Researcher: The target is a pentatricopeptide repeat-containing protein from rosids, possibly just one domain of it: MYSQCGSVEGLIRVFGEMPDRNVLTWMALVNGLPVHGRIQEALRVSNEMRESGLRPDHITFCGVLVACSHGGLVAEGWQVFDRIENEYCMEPTVEHYGCMVDLIGRAGLIKETFEFVEKMPIRPNAVIWRTLLGES

The starting binder is a nanobody of 118 residues: QVQLQESGGGLVQAGGSLRLSCAASGTVSSIYRVGWYRQAPGKERELVAGIISDGSTAYADSVKSRFTISRDNAKNTVYLQMNSLKPEDTAVYYCAAKLNYISVAKYWGQGTQVTVSS

Structure prediction before any mutation:
Amino acid sequence: MYSQCGSVEGLIRVFGEMPDRNVLTWMALVNGLPVHGRIQEALRVSNEMRESGLRPDHITFCGVLVACSHGGLVAEGWQVFDRIENEYCMEPTVEHYGCMVDLIGRAGLIKETFEFVEKMPIRPNAVIWRTLLGES
Amino acid sequence: QVQLQESGGGLVQAGGSLRLSCAASGTVSSIYRVGWYRQAPGKERELVAGIISDGSTAYADSVKSRFTISRDNAKNTVYLQMNSLKPEDTAVYYCAAKLNYISVAKYWGQGTQVTVSS
């Protein structure tokens, strides 16, 4: 199992040694760390990206929301979701809404999850409906 | 319940200015965020600027430095000052309110037309 441990550990080390960190390197960490169970590190790296002034893209926000969902971090997830519009003037995508449905539903907040889907400003896709039904 | 009404749109020559107003009524003390959106013919609606209850603001890159969002709490009104207007700013402008950050529901105004002639 060295390849999985080595690959994420190697990525972290290279990132820390890079003199110029670009958005692709930040995205690789934010999206990769949750896959390897490194939830708190993913959130820390995401915050460092924010503090560095680099603009996250839609995929990076999905990675952070996935980390929140796996970690059960409902309040943090809402803050990240809110930043999409508030801090970056971006419109959340259906994928971001899907991440939030997963986060809220996994936390056992079933009534809140139904209200979220009912009131979201875009039409839920089939994935969102399957997630909601699986959680209920 | 929150109701929003936009005003201040109109026809202006390129390089000119307009100030849009978004007057809120109803349970206005519960408003967390007001955003200005615009939709040009044949285009998707886009977020232009927003202001939250603590006074923090954010702007789309296309309008940064030219547009300023502000709030007058005594009048329950949010303004969008639009300077150095360009023909590409031509759109219907809408304001929308969110009551708290843990909700996705938005309350929309009916929109006000802004037309920038060259």
């Amino acid at each position: 199992m060295y390849s999985q441990c080595g690959s994420v550990e190697g990525l972290i080390r290279v990132f820390g040694e890079m003199p110029d960190r670009n958005v692709l390197t930040w995205m690789a960490l934010v999206n990769g760390l949750p896959v390897h169970g490194r939830i708190q590190e993913a959130l820390r790296v995401s915050n460092e990206m924010r503090e560095s002034g680099l603009r996250p893209d839609h995929i990076t926000f999905c990675g952070v929301l996935v980390a929140c969902s796996h970690g059960g971090l409902v309040a943090e997830g809402w803050q990240v979701f809110d930043r999409i519009e508030n801090e970056y003037c971006m419109e959340p995508t259906v994928e971001h809404y899907g991440c939030m449905v997963d986060l809220i539903g996994r936390a056992g907040l079933i009534k809140e999850t139904f209200e979220f889907v009912e009131k979201m400003p875009i039409r839920p896709n089939a994935v969102i409906w399957r997630t909601l039904l699986g959680e209920s | 319940q929150v109701q929003l009404q936009e005003s201040g749109g109109g026809l202006v020559q390129a390089g000119g200015s307009l100030r849009l107003s978004c007057a809120a009524s109803g349970t206005v003390s519960s408003i967390y965020r007001v955003g200005w959106y615009r939709q040009a013919p044949g285009k998707e609606r886009e977020l232009v600027a927003g202001i939250i209850s603590d006074g923090s603001t954010a702007y789309a890159d296309s309008v940064k430095s030219r547009f300023t969002i502000s709030r007058d709490n005594a009048k329950n009104t949010v303004y969008l000052q639009m300077n150095s207007l360009k023909p590409e700013d031509t759109a219907v402008y809408y304001c929308a309110a969110k009551l708290n950050y843990i909700s996705v529901a938005k309350y929309w105004g009916q929109g006000t037309q802004v037309t920038v002639s060259s």

Where do they meet?

Modeller: On a mostly helical surface of the target. It has an acidic and polar stretch around D82, E85, N86 and E87, followed by a loop holding C89 and E91. Nearby are the hydrophobic W78, F81, Y97, F116 and M120, along with the basic K119. Numbering is sequential along each chain, with no antibody scheme. All structures and changes in binding here are computed, not measured.

Researcher: Start with Y32F+I102L+A105L. The binder's Y32, in CDR1, hydrogen-bonds to target D82 and N86. In CDR3, I102 rests on target W78 and A105 grazes target K119. Can this variant out-bind the starting design?

Modeller: No, it is predicted to fall far short, and it has no reliable pose. Phenylalanine lacks the hydroxyl that tyrosine offers to polar partners, which may matter, but the three mutations cannot be separated. The starting sequence remains the working design.

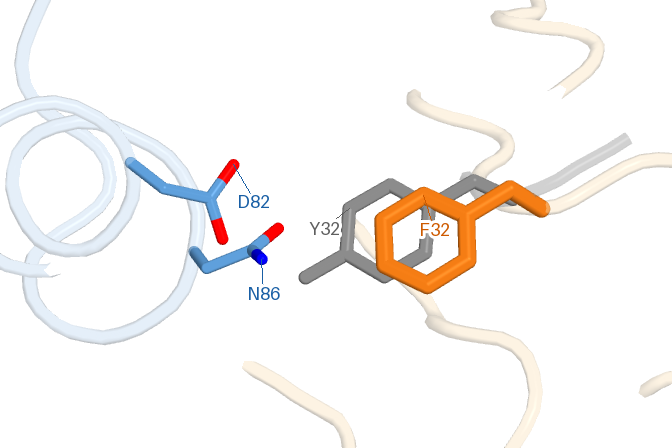
Y32F near target D82 and N86, overlaid on the earlier pose, with the old side chain gray, the new one orange and target residues blue. These views use one predicted model apiece and draw its polar contacts as dashes; the text counts only contacts that most of the models share.

Researcher: The binder's I52, in CDR2, packs against target N86. Could I52H weaken the interaction?

Modeller: Yes, the prediction is that it does. No dependable placement emerges for this variant. A broad, polar ring may fit poorly where an aliphatic side chain lay against N86, so isoleucine stays.

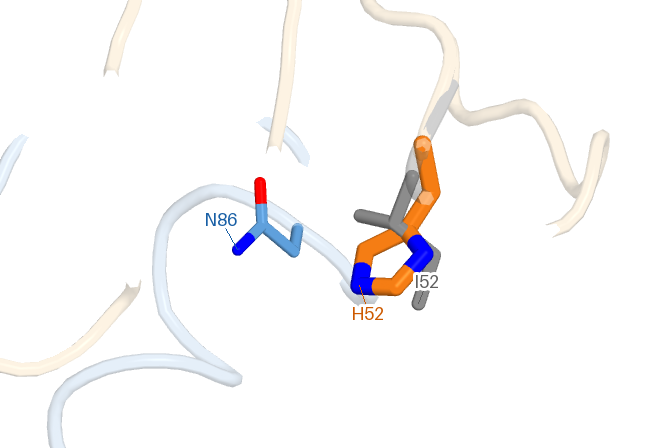
I52H beside target N86.

Researcher: Take I52V, at that same contact with target N86. Is it affinity-enhancing, affinity-reducing or neutral?

Modeller: Affinity-enhancing, as modelled. Valine still packs against N86 with one carbon fewer. Taken with the histidine result, this suggests a tight spot that prefers a compact aliphatic residue. I52V enters the working design.

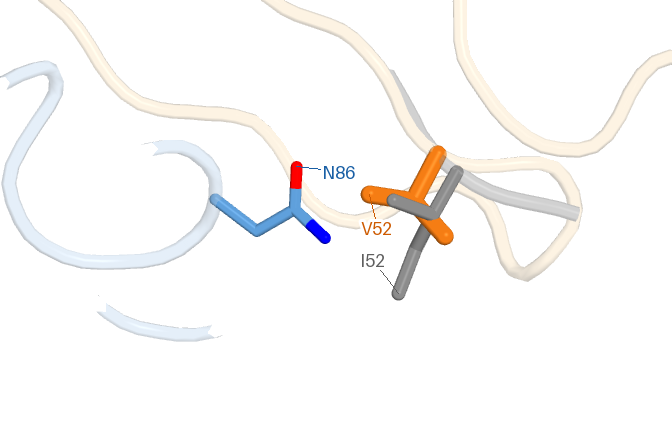
I52V beside target N86.

Researcher: The binder's Y59, also in CDR2, only brushes target C89. If we introduce Y59F, should we expect improvement?

Modeller: No, expect no meaningful change. Phenylalanine brushes C89 just as lightly, so the hydroxyl seems to do little at this edge of the interface. We keep tyrosine.

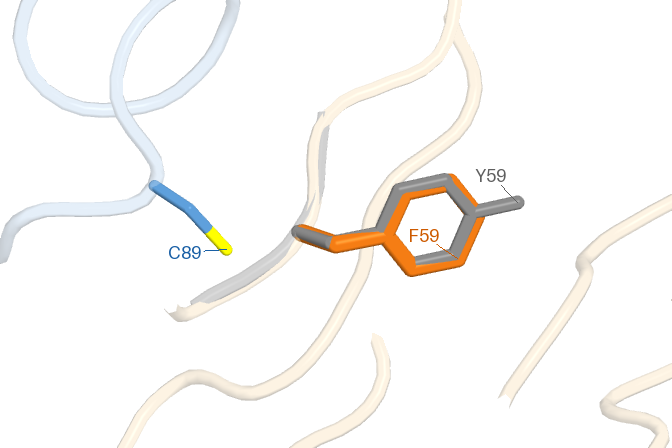
Y59F near target C89.

Researcher: In CDR3, the binder's V104 nestles among target F81, Y97, F116, K119 and M120. Is V104G likely to hurt?

Modeller: Yes, predicted binding drops sharply, and the complex loses any well-defined arrangement. Glycine has no side chain to fill that largely hydrophobic pocket, and it also loosens the backbone. Valine probably serves as an anchor, and it stays.

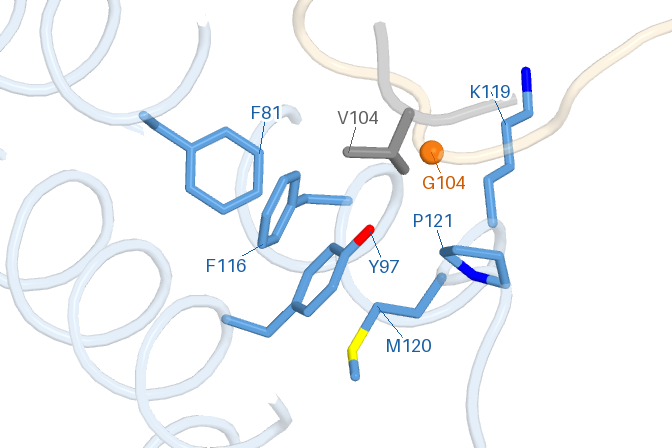
V104G with target F81, Y97, F116, K119, M120 and P121.

Researcher: The binder's K106, further along CDR3, forms a salt bridge with target E85. Does K106P leave binding unchanged?

Modeller: No, computed binding goes down a long way, with no trustworthy pose. Proline removes the positive charge facing E85 and also restricts the backbone. Either could be responsible, and lysine is retained.

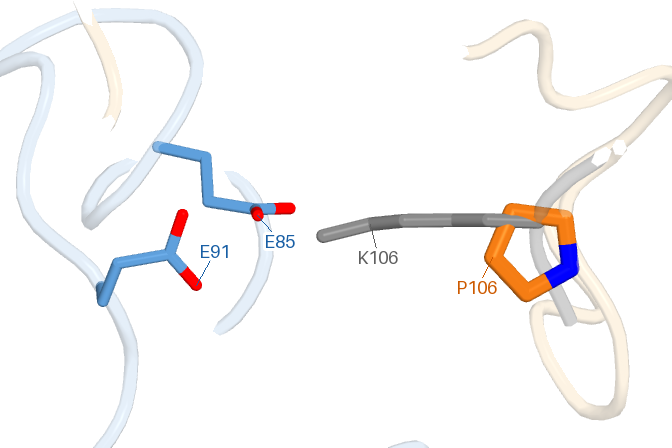
K106P near target E85 and E91, overlaid on the earlier pose.

Researcher: Back in CDR1, the binder's R33 hydrogen-bonds to target N86. Can the R33V variant out-bind the working design?

Modeller: No, it is predicted to do much worse, and its position on the target is uncertain. Valine is branched, nonpolar and unable to hydrogen-bond through its side chain, so it may be a poor neighbour for this polar stretch. That does not establish that arginine itself is required.

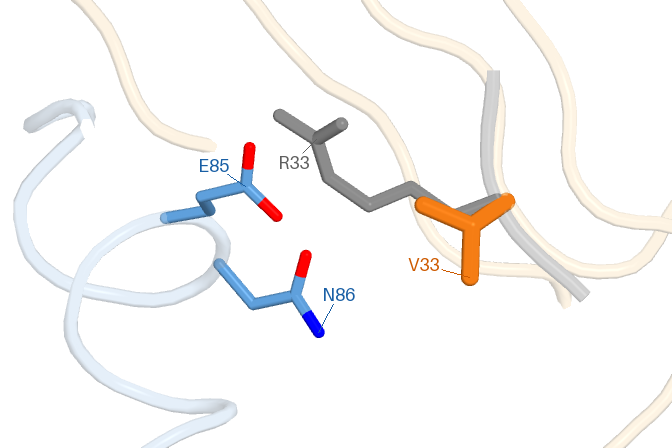
R33V near target E85 and N86, overlaid on the earlier pose.

Researcher: Consider R33V+V52Y+K98A. The binder's R33 and V52 both contact target N86, and K98 in CDR3 makes salt bridges to target D82 and E85. Could this combination weaken the interaction?

Modeller: Yes, it likely weakens it severely, and no convincing complex is predicted. R33V is already damaging alone, so we learn little about the other two. Tyrosine may crowd position 52, and alanine cannot pair with the acids, but neither effect is isolated. None of the three is kept.

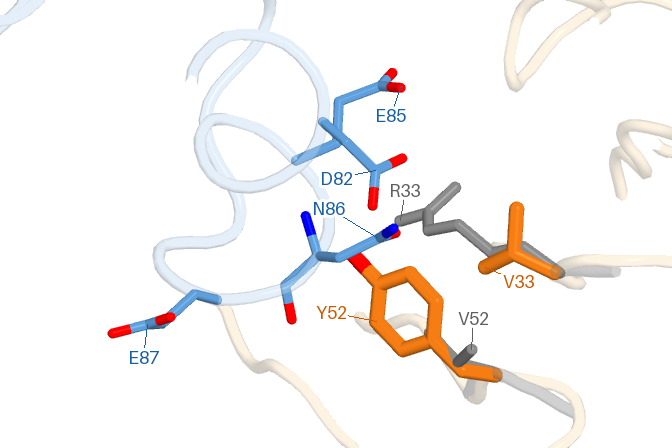
V52Y and R33V with target D82, E85, N86 and E87, overlaid on the earlier pose.

Researcher: Next is Y59F+K98E+K106G. The binder's Y59 skims target C89, K98 pairs with target D82 and E85, and K106 pairs with E85. How would you categorise it?

Modeller: Strongly affinity-reducing in the prediction, with no settled pose. Y59F alone is neutral, which points to the lysine mutations. Together they remove two positive charges and put a negative one beside the target's acids. Repulsion is plausible, though I cannot divide the loss between them. The working design is unchanged.

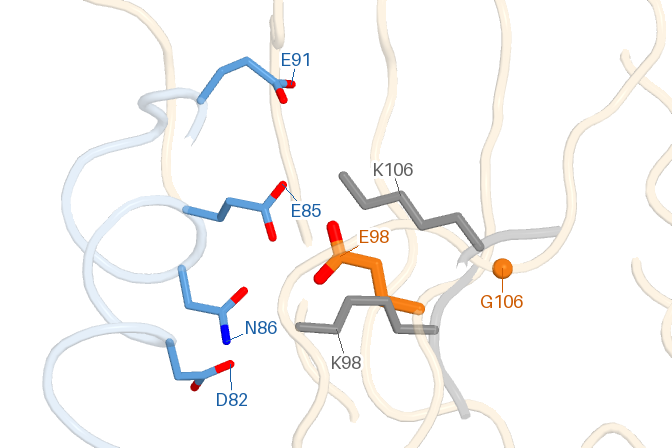
K106G and K98E with target D82, E85, N86 and E91, overlaid on the earlier pose.

Researcher: The binder's I102 lies against target W78. With I102R, should we expect the binder to improve?

Modeller: Yes, improvement is expected. Arginine still packs on W78, and two contacts appear elsewhere: binder Y101 hydrogen-bonds to the backbone of target Q79, and binder K106 gains a salt bridge to target E91. Arginine's long chain and flat, charged tip suit a tryptophan face, and the new contacts suggest that CDR3 settles a little differently. I102R joins I52V in the working design.

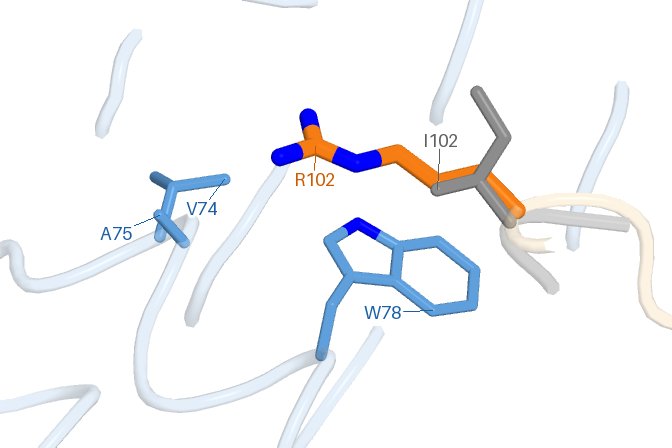
I102R with target V74, A75 and W78.

Researcher: Now R33S+N100G+A105E. The binder's R33 hydrogen-bonds to target N86, N100 in CDR3 has no lasting target contact, and A105 now packs against target K119. Is this set likely to hurt?

Modeller: No, it should actually help. E105 keeps the packing and adds a salt bridge to K119, while S33 only just reaches N86 and G100 remains out of steady contact. Three links disappear elsewhere: the hydrogen bonds from binder Y32 to target N86 and from binder Y37 to target E85, and the bridge from binder K106 to target E91.

The new charge pair is an appealing explanation, but no mutation can take the credit alone. Arginine is evidently dispensable at 33 in this setting. Small, polar serine may fit where valine does not, or the other mutations may compensate. All three are carried forward.

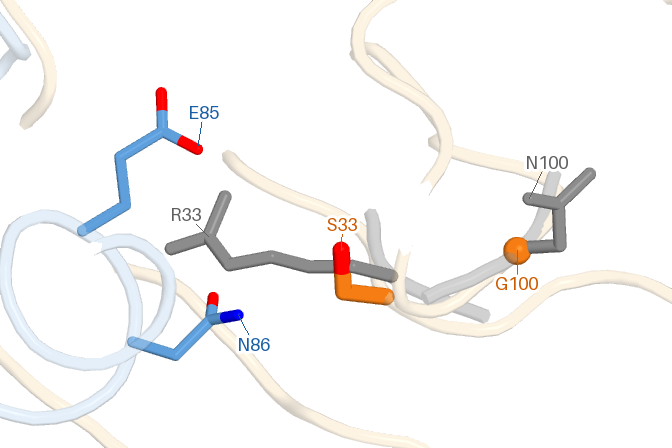
R33S and N100G with target E85 and N86.

Researcher: The binder's A58, in CDR2, packs against target E87. Does A58V leave binding unchanged?

Modeller: Yes, essentially unchanged in the prediction. Valine reaches target N86 and C89 as well as E87, so there is room for it, but touching more residues brings no clear gain. Alanine stays.

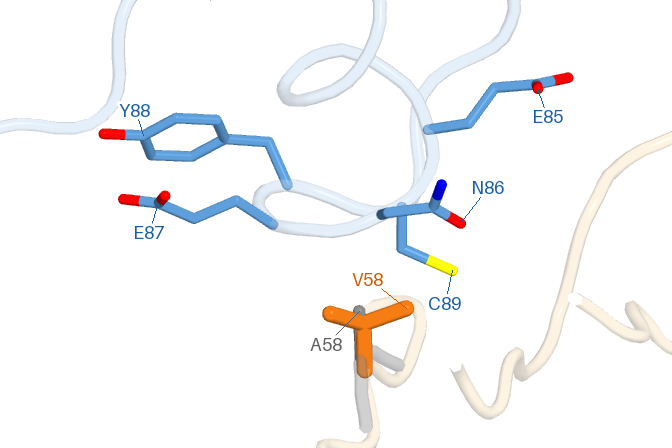
A58V with target E85, N86, E87, Y88 and C89.

Researcher: Its neighbour, binder T57, makes only glancing contact with target N86. Can T57Q out-bind the working design?

Modeller: No, the two are predicted to tie. Glutamine is longer but engages N86 no more than threonine does, probably because this position lies at the rim. We keep threonine.

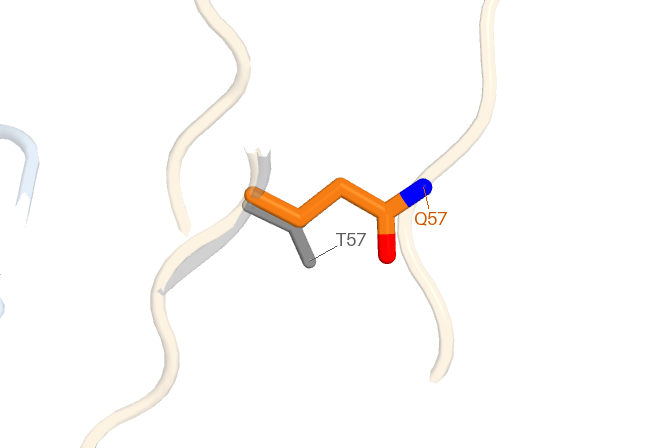
T57Q, with no target residue close enough to be drawn.

Researcher: The binder's R102 rests on target W78. Could R102H weaken the interaction?

Modeller: Unlikely; predicted binding stays similar. Histidine also packs on W78. Both residues offer a flat, nitrogen-containing group, and since histidine is usually uncharged, a full positive charge may be unnecessary here. The working design keeps arginine.

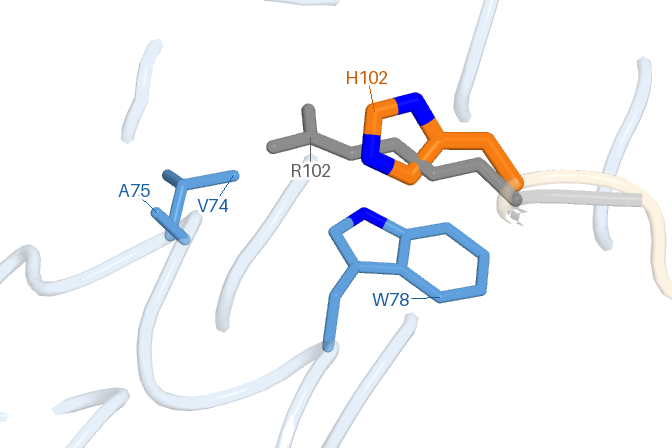
R102H with target V74, A75 and W78.

Researcher: In the working design, binder K98 now has only marginal contact with target D82 and E85. Is K98F enhancing, reducing or neutral?

Modeller: Affinity-reducing, by a large predicted margin, and the pose becomes unreliable. Such faint contacts do not explain the loss. Lysine may still offset the nearby negative charge, or a bulky ring may disturb the base of CDR3. Lysine stays.

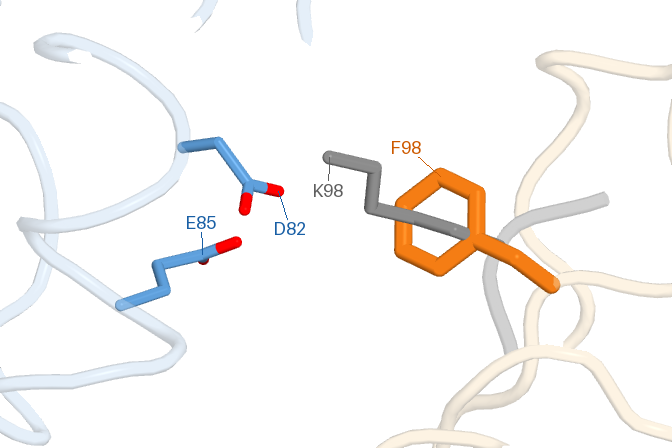
K98F near target D82 and E85, overlaid on the earlier pose.

Researcher: If we introduce R102Y, where the binder's arginine meets target W78, should we expect improvement?

Modeller: No, expect a steep decline, with no credible pose. Tyrosine might seem a natural partner for tryptophan, yet isoleucine, arginine and histidine are all accommodated and it is not. Its long, rigid side chain may not fit, though the contacts do not settle this. Arginine remains.

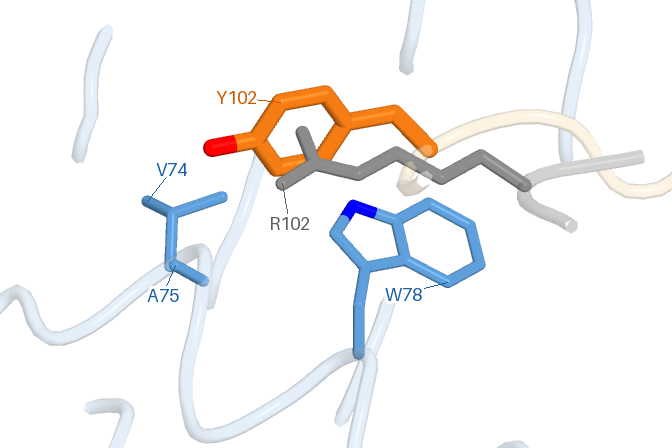
R102Y with target V74, A75 and W78.

Researcher: Which design comes out best overall?

Modeller: The one carrying R33S+I52V+N100G+I102R+A105E: QVQLQESGGGLVQAGGSLRLSCAASGTVSSIYSVGWYRQAPGKERELVAGIVSDGSTAYADSVKSRFTISRDNAKNTVYLQMNSLKPEDTAVYYCAAKLGYRSVEKYWGQGTQVTVSS

Its predicted binding is far better than that of the starting design, and its interface is modelled with confidence.

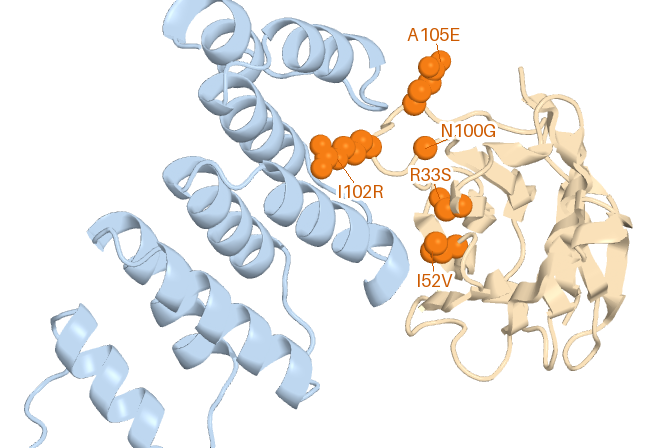
The whole final complex, with the target pale blue, the binder pale orange and the side chains that differ from the start as orange spheres.

Researcher: So what does this target want from a binder?

Modeller: The predictions favor a CDR3 that serves both the hydrophobic and the charged parts of the site. Binder V104 fills the pocket formed by target W78, Y97, F116, K119 and M120. Arginine or histidine at binder 102 lies against W78, while binder Y101 packs on W78 and D82 and hydrogen-bonds to the Q79 backbone. Binder K106 pairs with target E85, and lysine is favored at binder 98 near the same acids. Binder E105 pairs with target K119, although its benefit is seen only together with R33S and N100G.

Outside CDR3, the favored arrangement has binder Y32 hydrogen-bonding to target D82 and a compact valine at binder 52 against N86. The framework's Y37 and L47 rest on the target loop around E91. Binder positions 57, 58 and 59 tolerate the modest changes tried, without gain.

On the binder, the predictions argue against glycine at 104, proline at 106, valine at 33, tyrosine at 102 and rings at 52 or 98. They also disfavor stripping away the positive charge that faces the target's acidic stretch from 98 and 106.